# Side-chain changes in an antibody Fv against a stress-response A/B barrel protein

A helical surface that mixes acidic, basic and nonpolar side chains poses a difficult chemical problem. A binder must cover the nonpolar groups while compensating any charged group that it removes from water. The site considered here is such a surface, made of helices and an adjoining loop on a stress-response A/B barrel domain-containing protein from Coprobacillaceae.

Target sequence: MKHIIMVKFKDDIDNIDEIIDEIEVLFNKSVSIQGVSKVEIHQNIIHLPKRYDLMIVINMEKNSLLYFDNSDIHHIWKEKYGKYLSSKVIFDY

Starting Fv: VH: QVQLQESGPGLVKPSETLSLTCSVSGASIKIDAWIWIRQPAGKGLEWIGRFLYLLRNKYNPSLRSRVTMSVDTSKNQFSLKLTSVTAADTAVYYCARLFETPSTRTYIDYWGQGTLVTVSS VL: DIQMTQSPATLSASVGDRVSITCRASQSIKKYLAWYQQKPGKAPKLLIYKASTLQSGVPSRFSGSGSGSEFTLTISSLQPDDFAIYYCQQYYSYPWTFGQGTKVEIK

Predicted complex (target, then binder):
């Protein structure tokens, strides 16, 4: 399956490029989680109000979503980076 | 209430490795950003490095070749090793917490009590 | 590396005096400057961040001003508890660097 996270950042983040780099480093560690095979991270090249800023794609075994949800990576994502987001959507296929 | 406490040998022989541990309570070692700073007697403060769990660590370029940092998440502790020490490494060593992400443009909000490390034969 | 220069190195003053300490950066650090107070045998304590924002629990007689490359810490009415060493620190870019310190002592 592919677990897709799309986010939009709040306005007026002074060091947004550093935050994006940190998010990329963090999510790329997800390959250490049992059943995760690949991580892709894509920045939107068009910056308009209806467009998200960042897309994270995690390729995993169907049962590995529970391992990801309970991981340190997911916990850090929520606790440390959640405050920078104006919106987040999830899509699984 | 966040509290930090440094521990380790107060005396280290020249050419050996200085090892210190910071014990943290009231905050998670996995979430916040953590640093080591030192102060030689009667002198100013020198940043040694910054630890971020699962993220990139940063080191003072003047010390980079001799410094490593590590973590014990089960004990909520992070550690410093400084190799090949000389008398110039004699200082009070502090561990500290950085306020919030992002890791670069942030300031120190909690300091440990400090521990004196003397490098002497 | 961004060099931080404090002046004066030592400041002698009486209780009730208004005192100011200057910190200069070798390049612009915008407002990413902190001020710390250190008493003998103790760890530094955060007073001010973002050049002018007072940390919670710090007395209102402390204030900070400046941006770019020149910053000032002001104590409006010096109290006995304020005799200490004061450090500025830039957190604009790696590596983080501190000023050399300013000792505030009793005249």

All structures and binding effects described here are computed, and none has been measured. Numbering is sequential along each chain and follows no antibody convention. Antibody residues are labelled heavy or light, and each variant is compared with the parent, meaning the best design up to that point.

In the starting model, heavy CDR-H1 and CDR-H2 lie against the helices bearing target Glu22, Leu26, Asp72 and Ile76. Heavy CDR-H3 stretches from target Lys83 and Tyr84 to the loop at Asp14, which light Tyr32 also contacts.

## 1. Heavy F99L and T106S

Relative to the parent, heavy F99L with T106S is predicted to leave complex formation essentially unaffected. Both positions lie in CDR-H3, and neither engages the target consistently before or after the change. This lack of contact may explain why smaller side chains are tolerated. The starting design remains the parent.

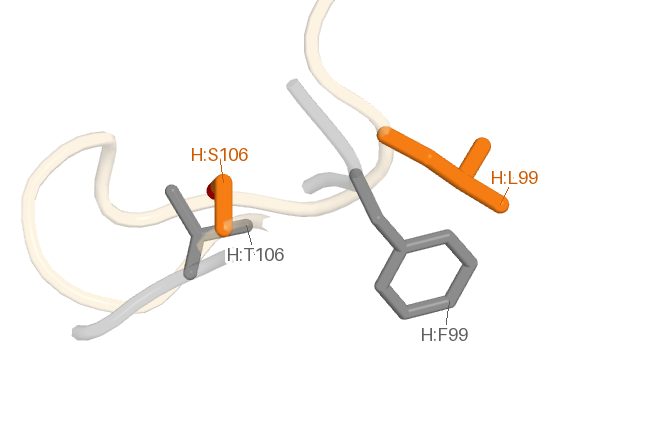
Heavy F99L and T106S, with old side chains in gray and new ones in orange; target residues, blue in these close-ups, are too distant to appear here. Throughout, dashed lines are the polar contacts of just the one model drawn; the text counts only contacts that most of the models share.

## 2. Heavy L52R and R105Y

Heavy L52R with R105Y leaves the predicted hold on the target far looser. In the parent, heavy Leu52 of CDR-H2 grazes target Glu22 and Lys80, while heavy Arg105 of CDR-H3 forms a salt bridge with target Asp14. The variant has no reliable modelled pose, so its contacts are unknown. Placing a cation near Lys80 and removing one from beside Asp14 could each be costly, but their effects cannot be separated. Neither change is kept.

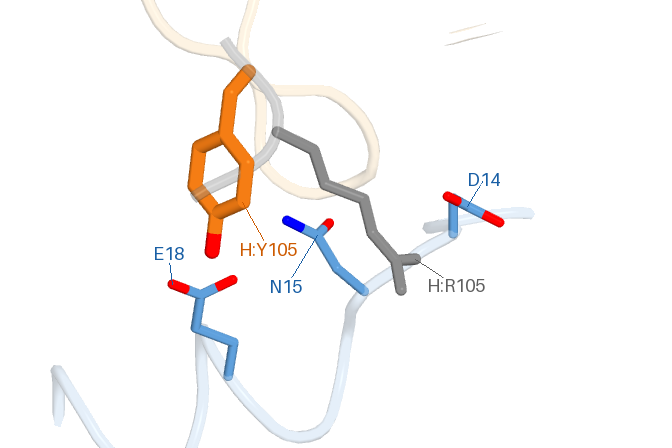
Heavy R105Y, overlaid on the parent's pose, with target Asp14, Asn15 and Glu18.

## 3. Heavy R56H and S103A

With heavy R56H and S103A, binding is expected to hold steady. In CDR-H2, heavy His56 still rests against target Val25 but lacks the arginine's salt bridge to Asp21. In CDR-H3, heavy Ala103 gives up the serine's hydrogen bond to target Glu22.

Nearby contacts rearrange: heavy Glu100 gains a salt bridge to target Lys80, while heavy Thr101 disengages from target Lys80 and Tyr84. The lost polar bonds may be worth little in competition with water, or the new contacts may offset them. The parent stays as it is.

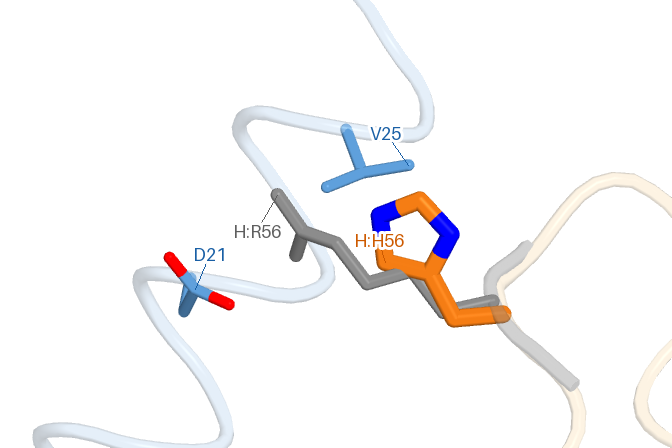
Heavy R56H with target Asp21 and Val25.

## 4. Heavy L55R

Heavy L55R renders the Fv far less adherent to the target in the prediction. Heavy Leu55 of CDR-H2 nestles against target Glu22, Val25 and Leu26, whereas the arginine variant cannot be placed with confidence. Although Glu22 is acidic, the surface here is largely nonpolar and probably accommodates a long, strongly hydrated cation poorly. Leucine is retained.

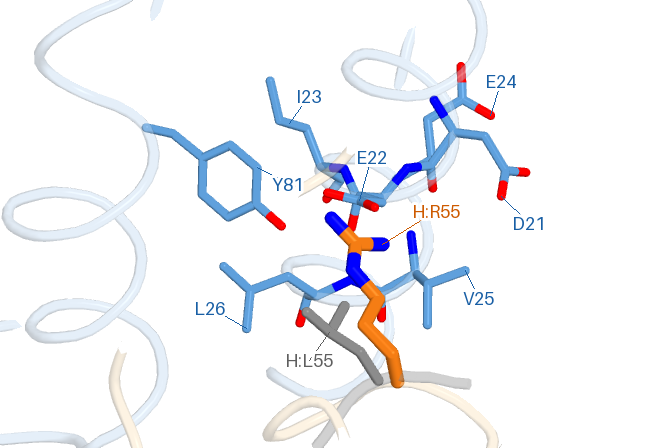
Heavy L55R, overlaid on the parent's pose, with nearby target residues including Glu22, Val25, Leu26 and Tyr81.

## 5. Heavy L52Q and T106S

Heavy L52Q with T106S is predicted to favor complex formation. Where heavy Leu52 only brushed the target, Gln52 lies against target Lys80 and hydrogen-bonds to it. A neutral amide suits a lysine neighbor because it accepts a hydrogen bond without adding positive charge. Heavy Ser106 makes no persistent contact, so glutamine is the likelier contributor, although it is not tested alone.

Heavy Glu100 also gains a salt bridge to target Lys80, while heavy Arg50 now has this like charge close by. Heavy Thr101 and Thr104 lose their hydrogen bonds to target Tyr84 and Glu18, respectively. Both changes are carried into the new parent.

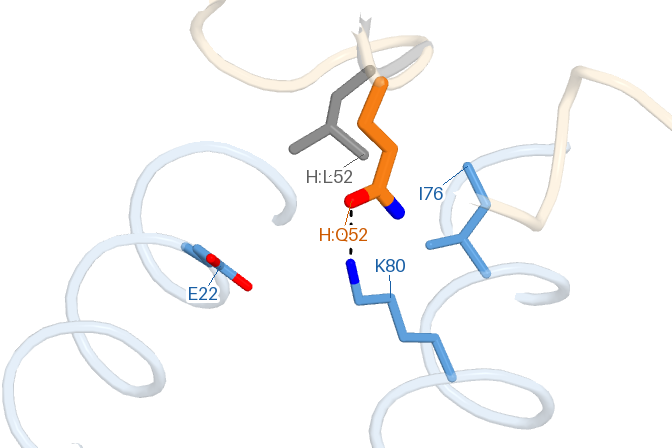
Heavy L52Q with target Glu22, Ile76 and Lys80.

## 6. Heavy Y53F and R105K

Heavy Y53F with R105K leaves the predicted grip about as it was. Heavy Phe53 in CDR-H2 lacks the hydroxyl that bonded to target Asp72, but its ring lies against Asp72 and Ile76. Heavy Lys105 stays against target Asn15 without the arginine's salt bridge to Asp14. Neither polar bond appears indispensable when the replacements preserve a ring at one position and a long cation at the other. The changes are not adopted.

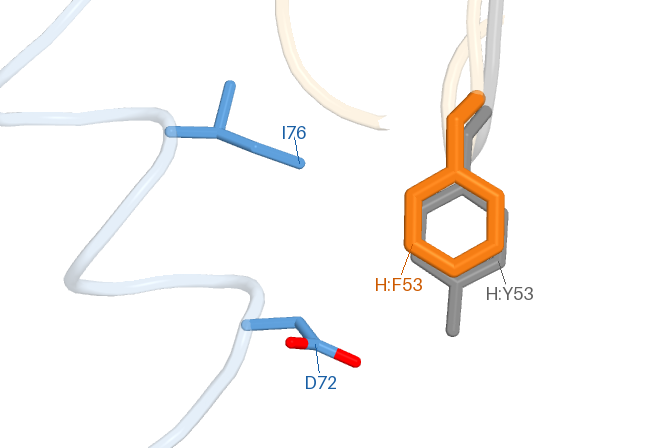
Heavy Y53F with target Asp72 and Ile76.

## 7. Heavy E100V and light Y32M

Introducing heavy E100V and light Y32M gives weaker predicted binding. Heavy Val100 in CDR-H3 keeps the backbone hydrogen bond to target Lys83 but cannot form a salt bridge with Lys80, and heavy Gln52 also leaves Lys80. In CDR-L1, light Tyr32 covered and hydrogen-bonded to target Asp14, which methionine hardly reaches. Both changes put nonpolar groups beside target charges, so either could account for the decline. The parent is retained.

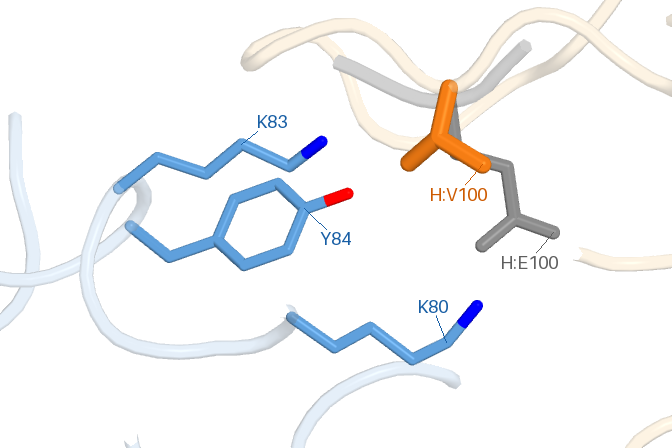
Heavy E100V with target Lys80, Lys83 and Tyr84.

## 8. Heavy I31G and Q52L

Heavy I31G with Q52L makes the modelled Fv cling far less well. Heavy Ile31 in CDR-H1 packs against target Ile76 and Glu79, whereas glycine offers only a backbone hydrogen bond to Lys80. Heavy Leu52 touches target Lys80 but loses the amide's hydrogen bond. Since the starting design tolerates leucine here, the missing isoleucine side chain is a plausible, though unproven, cause of much of the loss. Both changes are discarded.

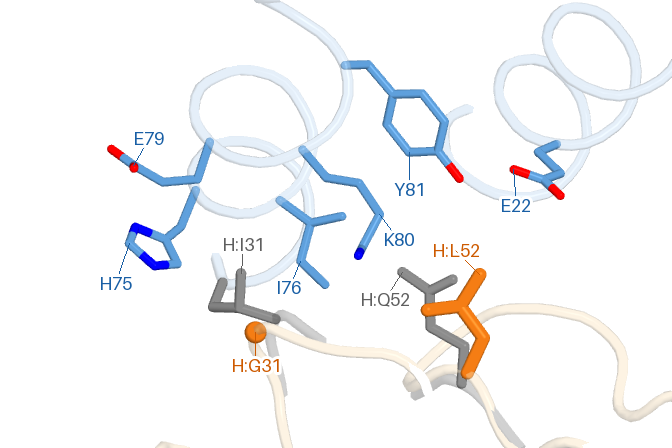
Heavy I31G and Q52L with target Glu22, His75, Ile76, Glu79, Lys80 and Tyr81.

## 9. Heavy L54R and light Y32F

Heavy L54R with light Y32F is predicted to strongly disfavor complex formation. In the parent, heavy Leu54 of CDR-H2 sits among target Leu26, Asp72 and Ile76, and light Tyr32 hydrogen-bonds to target Asp14. No dependable pose emerges for the variant. Arginine would bring charge between nonpolar side chains, and phenylalanine lacks the bonding hydroxyl, so either or both may be responsible. Neither is carried forward.

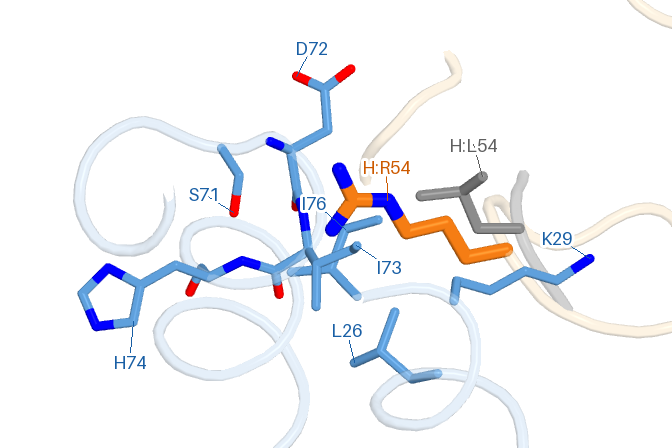
Heavy L54R, overlaid on the parent's pose, with nearby target residues including Leu26, Lys29, Asp72 and Ile76.

## 10. Heavy R50G and L55K

Heavy R50G with L55K leaves the computed hold much looser. The variant has no trustworthy pose. Glycine removes the like charge that heavy Arg50 places near target Lys80, but it may also deprive CDR-H2 of support. Lysine replaces the leucine lying against target Glu22, Val25 and Leu26. The result resembles that of L55R and is consistent with a poor fit for long cations here, although R50G may contribute. The parent stands.

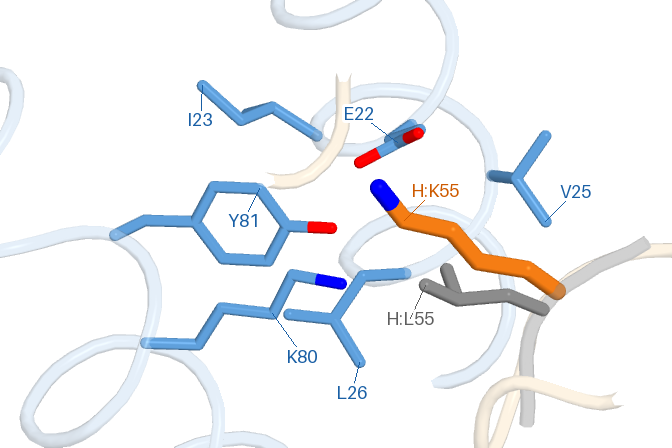
Heavy L55K, overlaid on the parent's pose, with nearby target residues including Glu22, Val25, Leu26 and Lys80.

## 11. Heavy E100S

With heavy E100S, predicted binding stays level. Heavy Ser100 hydrogen-bonds to target Lys83, but the salt bridge to Lys80 disappears, as does the contact between heavy Gln52 and that lysine. Heavy Thr101 and Thr104 recover their hydrogen bonds to target Tyr84 and Glu18, perhaps compensating.

The salt bridge thus seems dispensable, which suggests that the decline in variant 7 arises from valine itself or from light Y32M. Glutamate remains in the parent.

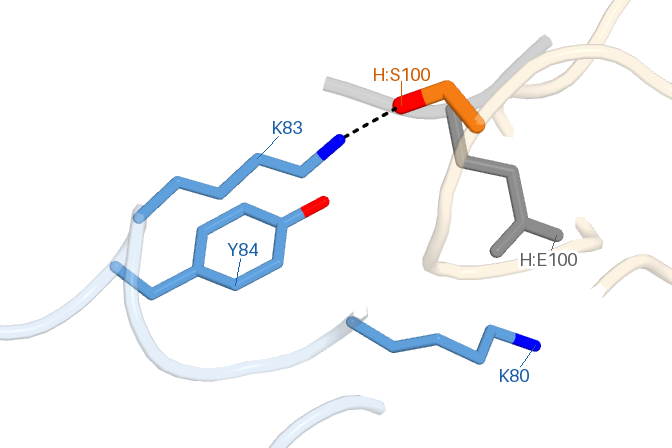
Heavy E100S with target Lys80, Lys83 and Tyr84.

## 12. Heavy S106P

Heavy S106P renders the Fv more adherent in the prediction. Heavy Ser106 has no lasting target contact, and proline only skims target Asn15, so contacts do not explain the gain. Proline restricts backbone rotation and may help hold CDR-H3 in a suitable shape next to heavy Arg105. This variant becomes the parent.

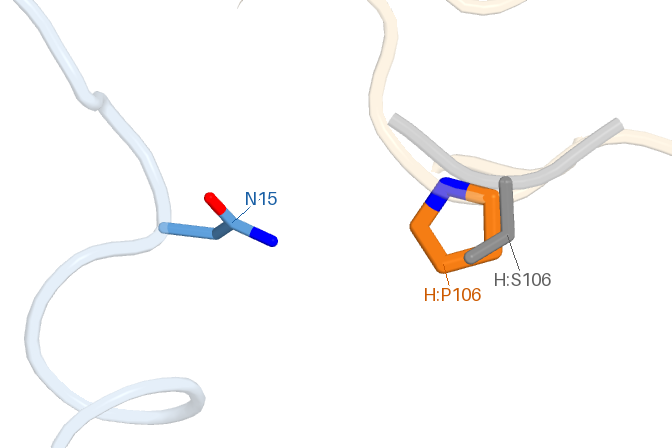
Heavy S106P with target Asn15.

## 13. Heavy L55H

Heavy L55H is predicted to promote complex formation. Like leucine, heavy His55 lies against target Glu22 and Leu26. It gives up Val25 but packs against Tyr81, and it hydrogen-bonds to both Tyr81 and the backbone of Glu22. Heavy Gln52 switches from target Lys80 to a hydrogen bond with Tyr81, and heavy Leu54 gains contact with target Lys29.

A compact, mostly neutral imidazole can both pack and form directional bonds, which may explain why it fits where arginine and lysine appear not to. The change enters the parent.

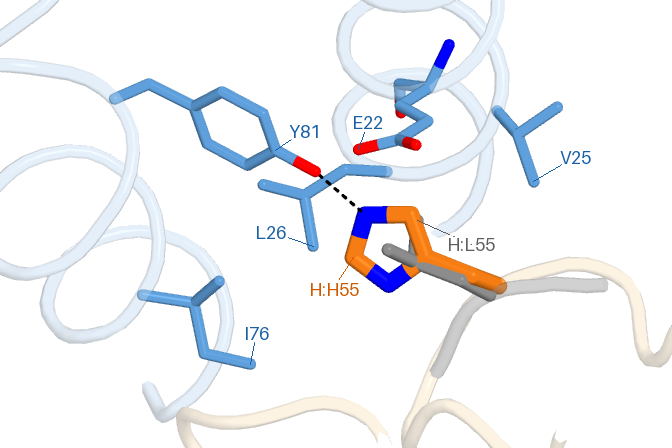
Heavy L55H with target Glu22, Val25, Leu26, Ile76 and Tyr81.

## 14. Heavy R105A

Heavy R105A greatly loosens the predicted hold. Alanine keeps neither the salt bridge to target Asp14 nor the packing against Asn15, and the Fv shifts on the target. Heavy Gln52, Leu54 and Pro102 lose contact with target Tyr81, Lys29 and Ile13, respectively.

Because lysine is tolerated in variant 6 without the salt bridge, the requirement may be a long, positive side chain along this acidic loop more than one particular bond. Arginine is kept.

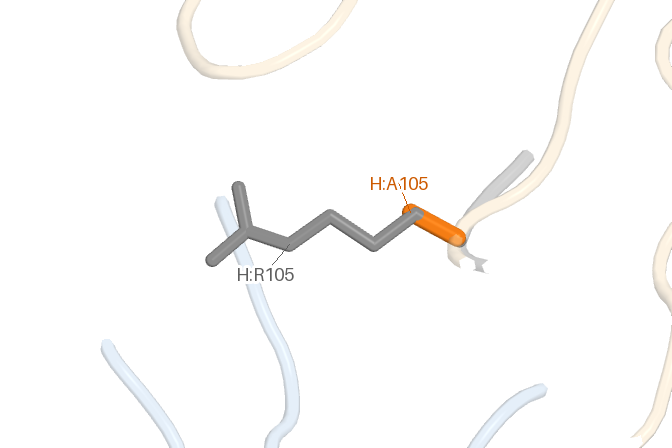
Heavy R105A, with the parent overlaid on the variant's pose and no target residue near enough to be drawn.

## 15. Heavy T101Q and light Y94F

Introducing heavy T101Q and light Y94F gives looser predicted binding. Heavy Gln101 in CDR-H3, like threonine, only grazes target Lys83 and Tyr84. Light Phe94 in CDR-L3 loses the tyrosine's marginal contact with target Glu18. These small differences do not readily explain the decline. The effect may be indirect, since heavy Gln52 and Glu100 lose their hydrogen bonds to target Tyr81 and Tyr84, respectively. Neither change is retained.

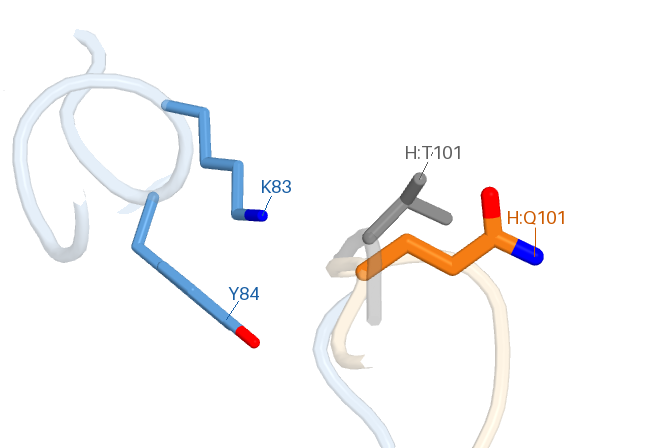
Heavy T101Q with target Lys83 and Tyr84.

## The final design and what the target favors

Variant 13 is the best design overall, differing from the start by heavy L52Q, L55H and T106P. It is predicted to bind far better than the starting Fv, and its interface is modelled with confidence.

Final Fv: VH: QVQLQESGPGLVKPSETLSLTCSVSGASIKIDAWIWIRQPAGKGLEWIGRFQYLHRNKYNPSLRSRVTMSVDTSKNQFSLKLTSVTAADTAVYYCARLFETPSTRPYIDYWGQGTLVTVSS VL: DIQMTQSPATLSASVGDRVSITCRASQSIKKYLAWYQQKPGKAPKLLIYKASTLQSGVPSRFSGSGSGSEFTLTISSLQPDDFAIYYCQQYYSYPWTFGQGTKVEIK

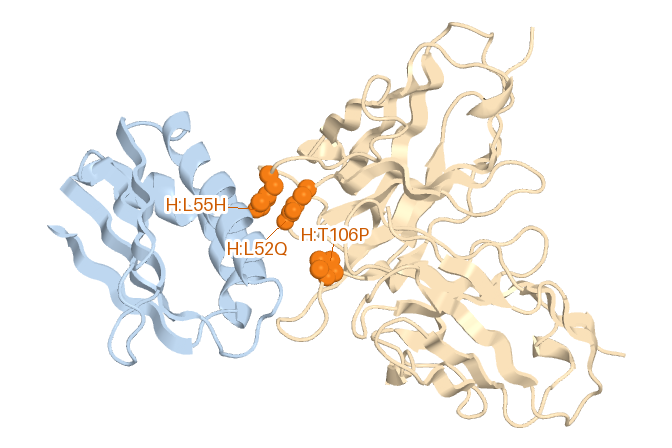
The final complex, with the target in pale blue, the Fv in pale orange and side chains that differ from the start as orange spheres.

On the helices, the predictions favor nonpolar side chains at heavy Ile31 and Leu54, which together cover target Leu26, His75, Ile76 and Glu79, although the evidence for each comes from paired changes. Near target Tyr81, they favor uncharged hydrogen-bonding groups, namely histidine at heavy position 55 and, less certainly, glutamine at heavy position 52.

At the target's Asp14 loop, they favor a long cation at heavy position 105 followed by proline, with light Tyr32 best left in place. Heavy Glu100, Arg56 and Ser103 and the hydroxyl of heavy Tyr53 appear more replaceable.

The predictions argue most directly against arginine at heavy position 55 and alanine at heavy position 105. Paired changes also caution against long cations at heavy positions 52 and 54, lysine at heavy position 55 and glycine at heavy position 31. Despite its many acidic residues, this target appears to reward positive charge only in particular places.